The target was a SPOR domain-containing protein from Schekmanbacteria bacterium.

Target sequence: MKYTVEAGFFKNEKFAKSQMEMLIRKGFDARVDKIKENRKWFFSVRIGSFESEKDAVEILEKLRIDVRLKGKIVKI

Starting nanobody, numbered sequentially along the chain: EVQLVESGGGLVQAGGSLRLSCVASGILSINAVLAWYRQPPGNERDWVATIRKEDTEYADSVKGRFTVSRDNAKNTLYLQMNSLEPEDTATYYCWDIPDDIWGQGTLVTVSS

Here is the predicted structure of the unmutated complex.
């Protein structure tokens, strides 16, 4: 079971990519994943892939401190 | 170096309206991606709306009640808030996503 940090969740791909690019410039391992939810497509800005929830929590805290962005942990 | 300053917050009765402003002190790109977030008391920042040019997106909780807009001539981002509810009470922040620049926030309190 793996974990990731979701920094943003958008219907508009350009919004997600803009956030992803900013996060990459700040040193985060960010990507945009296309997610289907309630028969609609969304774009999730995600950071890393971790075997433990503890490692994901560390990234979540770094996101809050460095970017002041809430984020959440998502199972993948 | 861009700085963002929010204003327009205050105390309003449920059902009322407010318009928030976010003024940029530098020149924003026409391709800038700007957003409104809000932080309810004792909670973390939640997404409200995002705008790039004419493209907008809203959180489900505010859709139909809030409108984000931009006046490029004034370097200003607006959030028109209608049909306000007590759960809309929060400090509202604007964010320049590409540059990772936040404003200082403006408090909106919605009373019953």
């Amino acid at each position: 079971m793996k974990y990731t940090v979701e920094a943003g969740f958008f219907k508009n791909e350009k919004f997600a990519k803009s956030q992803m690019e900013m996060l990459i410039r700040k040193g985060f391992d960010a990507r945009v994943d296309k997610i289907k939810e309630n028969r609609k497509w969304f774009f999730s800005v995600r950071i890393g892939s971790f075997e433990s929830e503890k490692d994901a929590v560390e990234i979540l805290e770094k996101l809050r401190i460095d970017v002041r962005l809430k984020g959440k942990i998502v199972k993948i | 170096e861009v700085q963002l300053v929010e204003s327009g917050g205050g105390l309003v009765q449920a059902g009322g309206s407010l318009r928030l402003s976010c003024v940029a002190s530098g020149i924003l790109s026409i391709n800038a991606v700007l957003a409104w977030y809000r932080q309810p008391p004792g909670n973390e920042r939640d997404w409200v709306a995002t705008i790039r040019k004419e493209d907008t997106e809203y959180a489900d909780s505010v859709k139909g009640r809030f409108t984000v807009s931009r006046d490029n001539a004034k370097n200003t981002l607006y959030l028109q808030m209608n049909s306000l509810e007590p759960e809309d009470t929060a400090t509202y922040y604007c964010w320049d996503i590409p540059d990772d620049i936040w404003g200082q926030g403006t408090l909106v309190t919605v009373s019953s």

All structures and binding outcomes here were computed, and none came from an assay.

With p.Trp95Asp, predicted binding came out far weaker than for the starting design. The binder's Trp95, in CDR3, had rested against the target's Met22, Val67 and Leu69, and the variant could not be placed reliably on the target. Aspartate is short and costly to strip of water, so it was probably a poor substitute for a large ring on this greasy patch. The starting design remained the current lead.

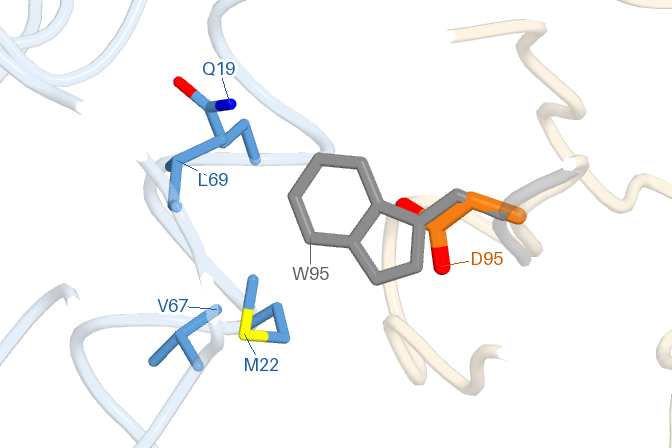
The p.Trp95Asp swap, overlaid on the earlier pose near target Met22, Val67 and Leu69, with the old side chain gray, the new one orange and target residues blue. The close-ups each come from a single predicted structure, whose polar contacts are dashed; the description keeps to bonds found in a majority of the models.

With p.Arg52His and p.Pro98Arg, the binder likely ranked alongside the current lead. In CDR2, Arg52 had touched the target's Phe15 while holding a positive charge near its Lys14; the largely neutral histidine lay against both without that repulsion. In CDR3, Arg98 kept the backbone hydrogen bond to target Arg25 and added contact with Ser18. Smaller gains elsewhere came with the loss of binder Asp55's contact with Phe15. Neither swap was kept.

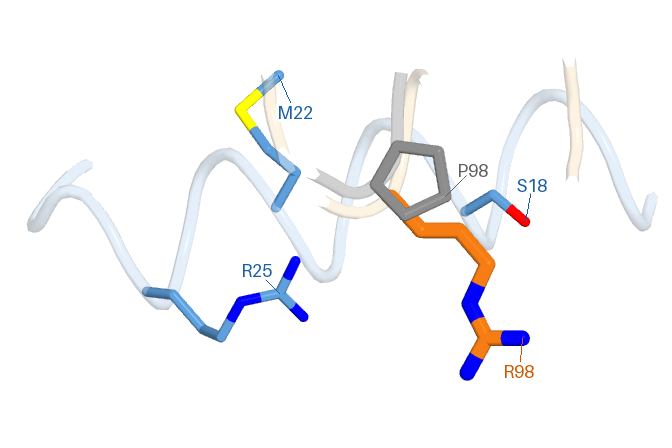
The p.Pro98Arg swap with target Ser18, Met22 and Arg25.

The pair p.Thr50Glu and p.Pro98Trp was predicted to be strongly affinity-reducing. The binder's Thr50, in CDR2, had sat against target Phe15, and Pro98 had bonded to target Arg25 through its backbone, but the variant had no dependable binding mode. A carboxylate beside the aromatic ring could have been responsible, as could the bulk of tryptophan in CDR3. Both were dropped.

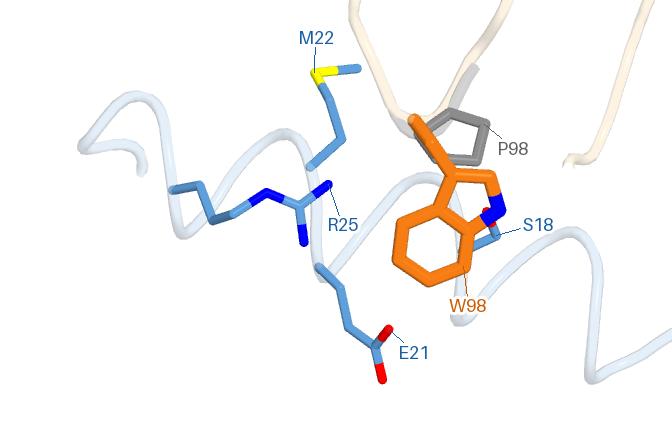
The p.Pro98Trp swap, overlaid on the earlier pose near target Ser18, Glu21, Met22 and Arg25.

Adding p.Thr50Asp and p.Ile97Leu was expected to make binding much weaker. Ile97, in the binder's CDR3, had touched target Gln19, and here again the placement of the binder became uncertain. Leucine is a mild change from isoleucine, so suspicion fell more on a second acid at position 50, next to target Phe15, although the swaps were not separated. The current lead stood.

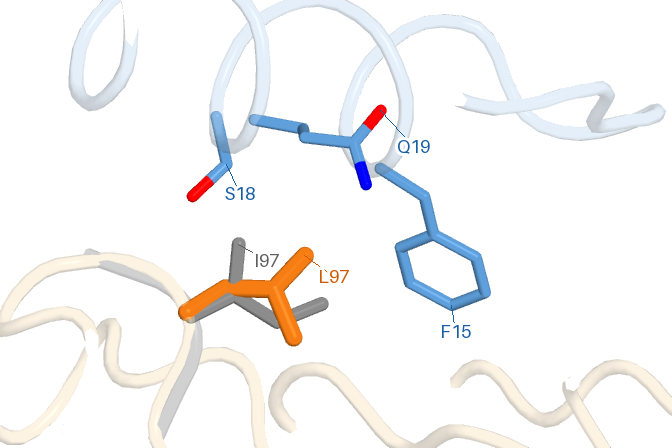
The p.Ile97Leu swap, overlaid on the earlier pose near target Phe15, Ser18 and Gln19.

When introduced alone, p.Ile97Met improved predicted binding. Where isoleucine had reached only the target's Gln19, methionine also met Phe10 and Ser18. Its longer, unbranched side chain could plausibly thread along the target helix to the aromatic ring, and that seemed to outweigh the loss of contact between binder Trp95 and target Val67. This variant became the current lead.

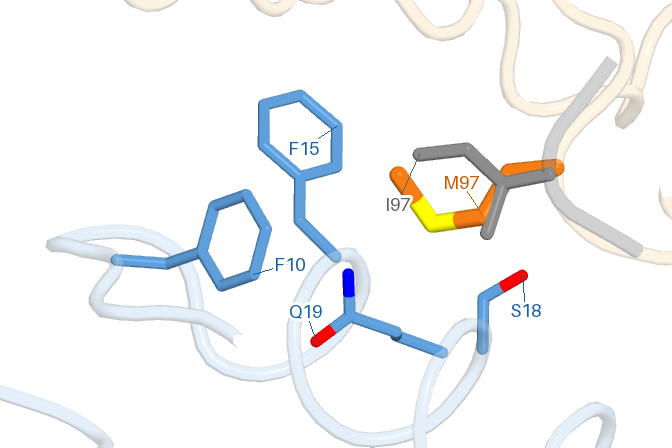
The p.Ile97Met swap with target Phe10, Phe15, Ser18 and Gln19.

The binder with p.Pro98Ile and p.Asp100Tyr was a weaker predicted hit than the current lead. Its CDR3 residue Asp100 had lain against the target's Met22 and Lys26, forming a salt bridge with the lysine. Tyrosine exchanged that charge for a large ring, while isoleucine removed proline's restraint on the loop. The resulting pose was too uncertain to show which mattered, and neither swap was retained.

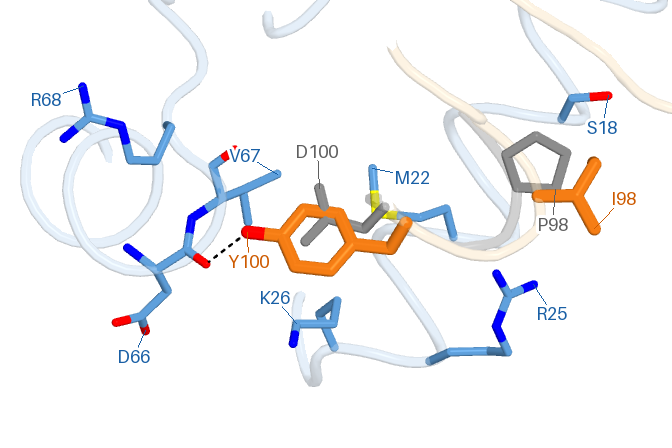
The p.Asp100Tyr and p.Pro98Ile swaps with target Met22, Arg25, Lys26 and Val67.

With p.Arg52Pro, computed binding came out far weaker than for the current lead. The swap removed the binder's positive charge near target Lys14, but also the arginine that had leaned on Phe15, and no convincing complex emerged. Proline restricts the backbone and lacks an amide hydrogen, so it may have distorted CDR2. It was discarded.

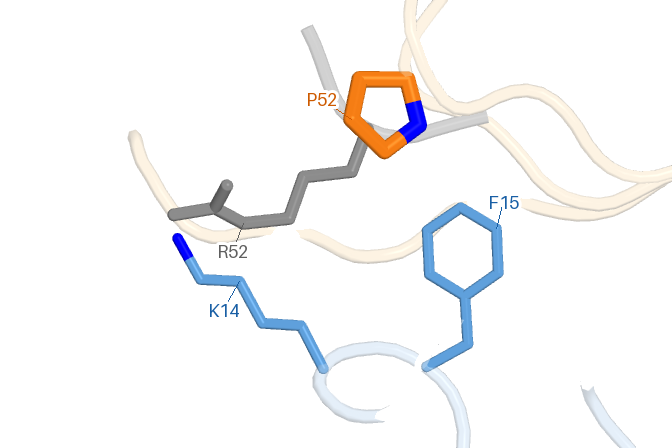
The p.Arg52Pro swap, overlaid on the earlier pose near target Lys14 and Phe15.

With p.Thr50Lys and p.Glu57Pro, the binder likely ranked far below the current lead. Glu57 had been a well-connected CDR2 residue, lying against the target's Phe10, Lys11 and Phe15 and hydrogen bonding to the backbone of Lys11 and Asn12. Proline's side chain could not supply those bonds, and lysine put a long, charged group where Thr50 had met Phe15. Either might explain why the variant found no reliable fit, and both were left behind.

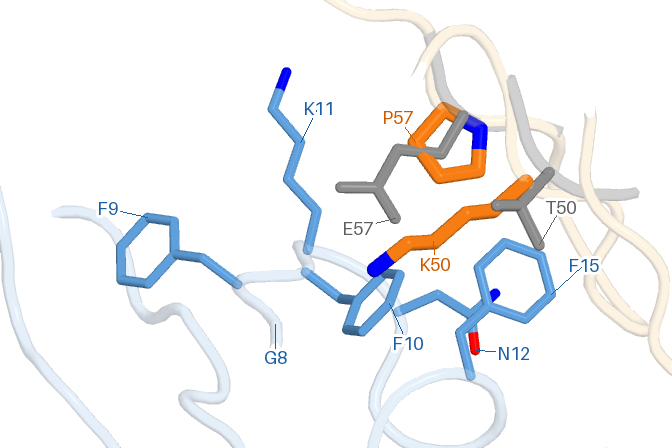
The p.Glu57Pro and p.Thr50Lys swaps, overlaid on the earlier pose near target Phe10, Lys11, Asn12 and Phe15.

The combination of p.Glu57Val and p.Pro98Ile was predicted to reduce affinity sharply. Valine had neither the reach nor the oxygen atoms of glutamate for bonding to the target backbone at Lys11 and Asn12, and the binding mode was again unresolved. Ile98 had already appeared in a variant that lost ground, however, so position 57 could not take all the blame. The current lead was unchanged.

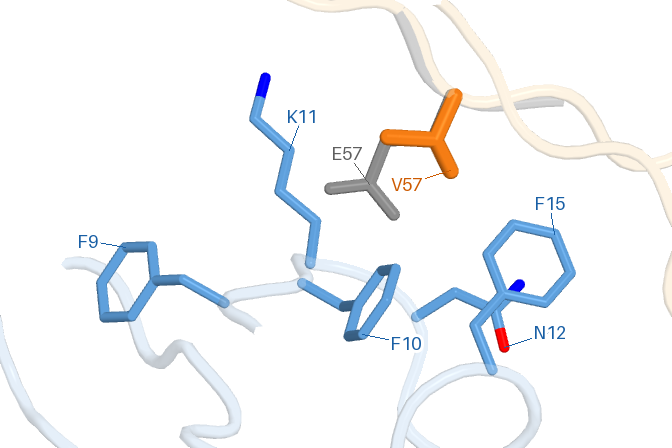
The p.Glu57Val swap, overlaid on the earlier pose near target Phe10, Lys11, Asn12 and Phe15.

Adding p.Asp55Glu and p.Asp99Asn was expected to make binding tighter. In CDR2, Asp55 had simply touched target Phe15, whereas glutamate, one methylene longer, formed a salt bridge with target Lys14. In CDR3, Asp99 had made no steady contact, and asparagine only grazed target Arg25. A salt bridge between binder Glu44 and target Arg64 was lost. The new charge pair was the more obvious explanation for the gain, though it was not isolated, and both swaps entered the current lead.

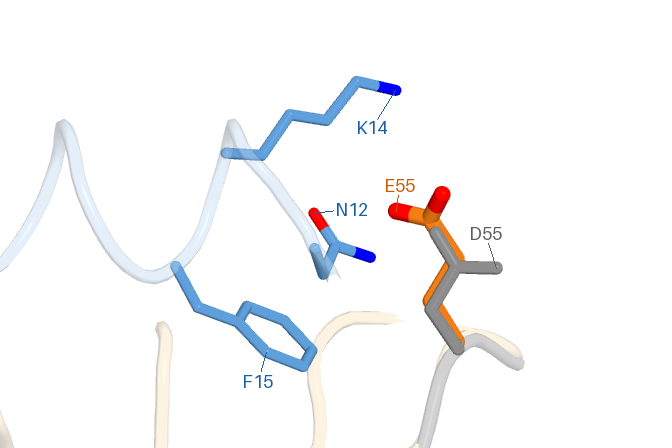
The p.Asp55Glu swap with target Asn12, Lys14 and Phe15.

On its own, p.Asp100Glu severely impaired predicted binding. Like the aspartate, glutamate touched the target's Met22 and formed a salt bridge with Lys26, but it lost contact with Val67. Meanwhile, binder Glu44 regained its bridge to target Arg64. These modest shifts did not account for so large a drop, though the longer side chain may have been hard to accommodate. Asp100 stayed.

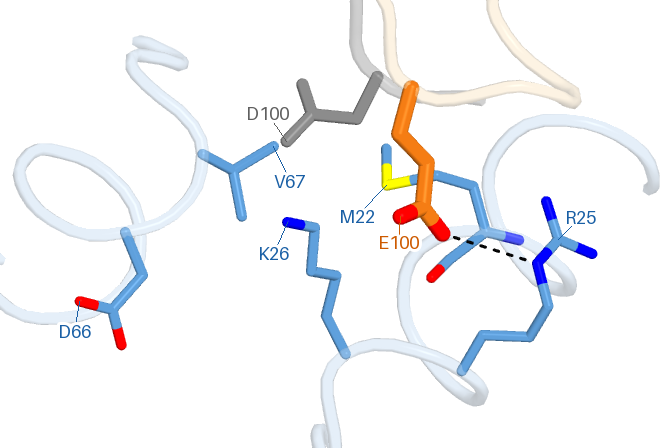
The p.Asp100Glu swap with target Met22, Lys26 and Val67.

The binder with p.Arg52Tyr and p.Glu55Asp was a weaker predicted hit than the current lead. Tyrosine lay against the target's Lys14 and Phe15 without arginine's like charge, but the shortened acid at position 55 lost its salt bridge to Lys14 and merely brushed Asn12 and Phe15. That fitted the idea that glutamate's reach mattered, although tyrosine could have contributed to the loss. Neither swap was carried forward.

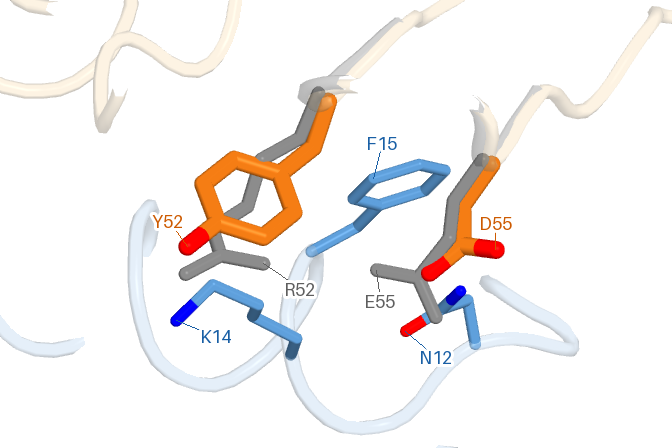
The p.Arg52Tyr and p.Glu55Asp swaps with target Asn12, Lys14 and Phe15.

With p.Arg52Gly and p.Asp100Gly, predicted binding came out stronger than for the current lead. Gly52 hardly met target Phe15, but the positive charge near Lys14 was gone, and binder Glu55 now settled against Phe15 as well. Gly100 gave up the salt bridge to target Lys26 and the contact with Val67, staying only faintly in touch with Met22 and Lys26. Less repulsion, less crowding or a freer backbone may have paid for the lost contacts. The current lead took on both glycines.

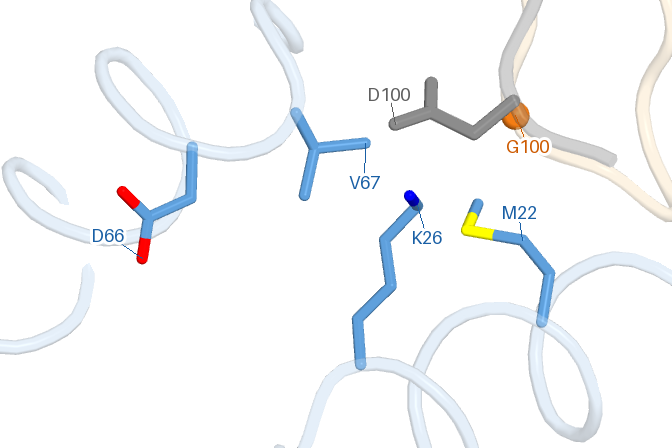
The p.Asp100Gly swap with target Met22, Lys26 and Val67.

With p.Trp95Gly and p.Gly100Ala, the binder likely ranked far below the current lead. Trp95 had been covering the target's Gln19, Met22 and Leu69, and glycine made no lasting contact at all. Ala100 did touch Met22, and the binder's framework Trp47 met target Phe10, but binder Met97 lost target Ser18. The gap left by the ring was the likeliest cause, though alanine might also have cost something. Both swaps were dropped.

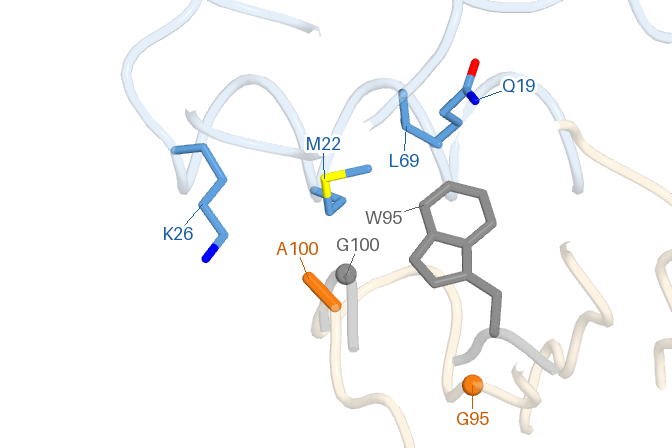
The p.Trp95Gly and p.Gly100Ala swaps with target Gln19, Met22, Lys26 and Leu69.

The swap p.Thr56Ile was predicted to be about affinity-neutral. Threonine and isoleucine alike only skimmed target Phe15 from this CDR2 position. Added hydrophobic surface presumably had little to offer where so little of it could be buried, and the current lead kept Thr56.

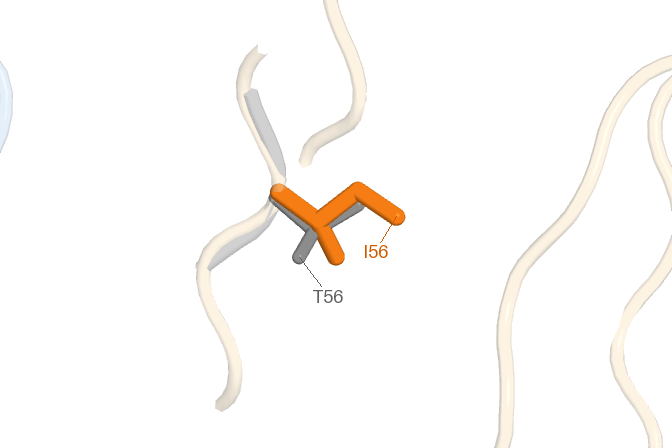
The p.Thr56Ile swap, with no target residue near enough to be drawn.

Adding p.Glu55Leu and p.Glu57Met was expected to weaken binding greatly. Both binder glutamates had rested on target Phe15, which might seem to invite hydrophobic replacements. But Glu55 had also paired with target Lys14, and Glu57 had bonded to the backbone of Lys11 and Asn12. Leucine and methionine could not reproduce those polar links, which probably explained why no trustworthy pose was found. The glutamates stayed.

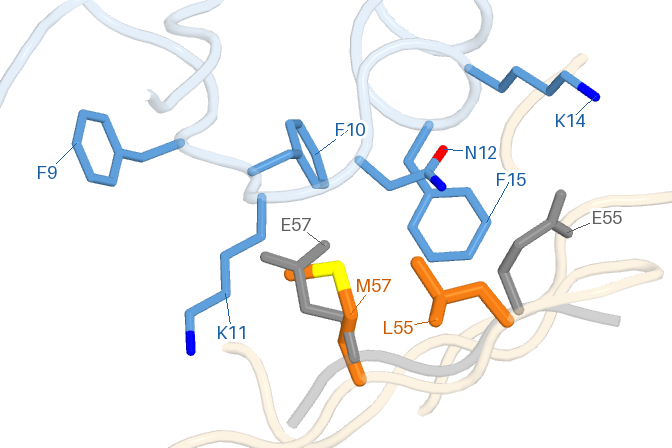
The p.Glu57Met and p.Glu55Leu swaps with target Phe10, Lys11, Asn12, Lys14 and Phe15.

When introduced together, p.Trp95Phe and p.Pro98Asn greatly improved predicted binding. Phenylalanine kept tryptophan's contact with target Leu69 while giving up Gln19 and Met22, and binder Trp47 came against target Phe10. Asn98 preserved the backbone hydrogen bond to target Arg25. The contacts alone did not explain the size of the gain; a smaller ring or a less restrained CDR3 may have let the surfaces seat better. This variant became the current lead.

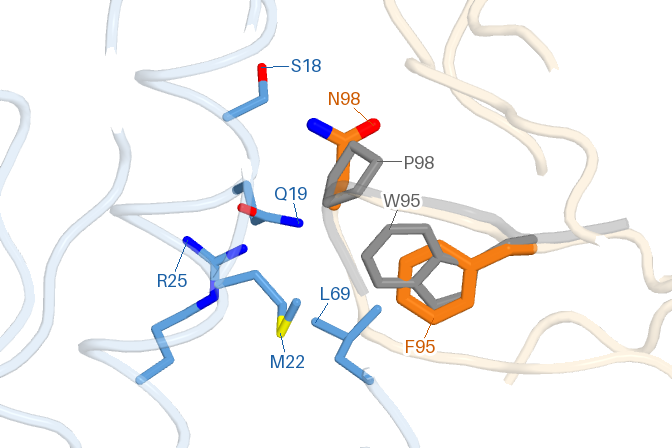
The p.Trp95Phe and p.Pro98Asn swaps with target Gln19, Met22, Arg25 and Leu69.

The binder with p.Met97Phe was a far weaker predicted hit than the current lead. Phenylalanine retained methionine's contacts with the target's Phe10 and Gln19 and added Ser18, while binder Arg45 came against target Arg68, a like charge. The extra contact was evidently no benefit. A rigid ring may have fitted poorly where a flexible chain could adapt, and Met97 was retained.

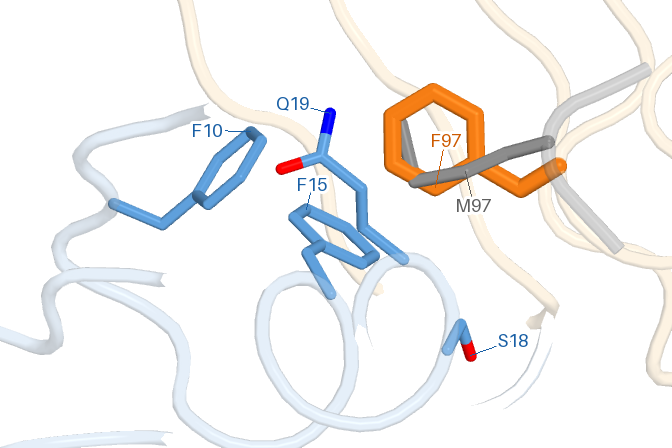
The p.Met97Phe swap with target Phe10, Phe15, Ser18 and Gln19.

With p.Gly52Glu and p.Glu57Asp, predicted binding came out far weaker than for the current lead. Glu52 lay against target Phe15 but formed no salt bridge with Lys14. Asp57 kept its contact with Phe15 and its hydrogen bond to the target's Lys11 backbone, and even gained a salt bridge to that lysine, yet it lost Phe10 and the bond to the Asn12 backbone. Binder Glu55 picked up a hydrogen bond to Asn12, and binder Arg45 again met target Arg68. The shorter reach at 57 or the crowding of another acid into CDR2 could have caused the drop, and neither swap was kept.

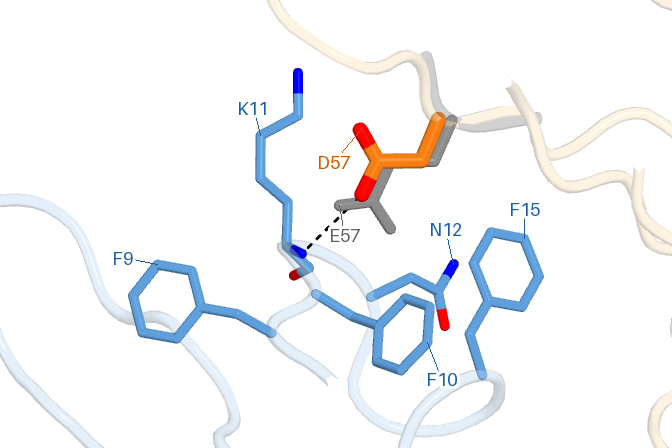
The p.Glu57Asp swap with target Phe10, Lys11, Asn12 and Phe15.

The best design overall therefore carried p.Arg52Gly, p.Asp55Glu, p.Trp95Phe, p.Ile97Met, p.Pro98Asn, p.Asp99Asn and p.Asp100Gly. It was predicted to bind far better than the starting nanobody, with a confidently modelled interface.

Final sequence: EVQLVESGGGLVQAGGSLRLSCVASGILSINAVLAWYRQPPGNERDWVATIGKEETEYADSVKGRFTVSRDNAKNTLYLQMNSLEPEDTATYYCFDMNNGIWGQGTLVTVSS

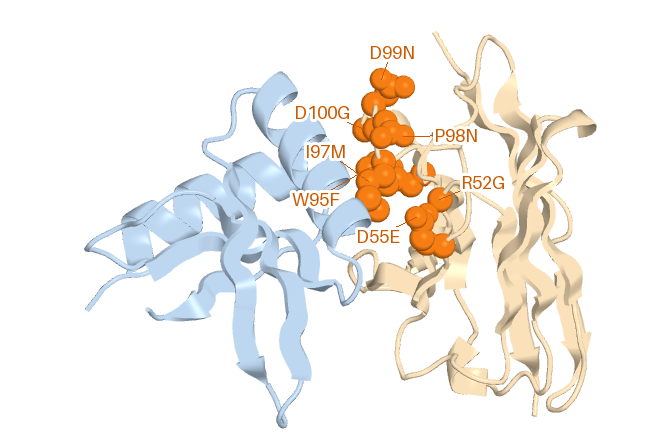
The whole final complex, with the target pale blue, the binder pale orange and the side chains that differ from the start as orange spheres.

Around the target's Phe15, the predictions favored a binder that combined close contact with well-placed acids. Glu57 reached the target backbone at Lys11 and Asn12, Glu55 paired with Lys14, and both lay on the ring, along with binder Val33 and Thr50. Every variant that replaced either glutamate, or put a charge at 50, fared worse, though always with a second swap present. At binder position 52, glycine was preferred as part of a pair, and proline was strongly disfavored.

In CDR3, the predictions favored an aromatic residue at 95 against target Leu69, best of all phenylalanine alongside Asn98, and a flexible methionine at 97 reaching target Phe10 and Gln19. Position 98 bonded to target Arg25 through its backbone, and position 100 did best as glycine, even without the bridge to Lys26. The binder's framework, never varied, completed the interface: Trp47 met target Phe10, Tyr37 and Trp102 met Leu69, Trp102 also bonded to the Val67 backbone, and Glu44 and Asp46 paired with Arg64 and Lys70.

The predictions argued against aspartate or glycine at 95, a rigid ring at 97 and longer side chains at 100. On this target they favored side chains of suitable length and flexibility over those that simply added contacts or salt bridges.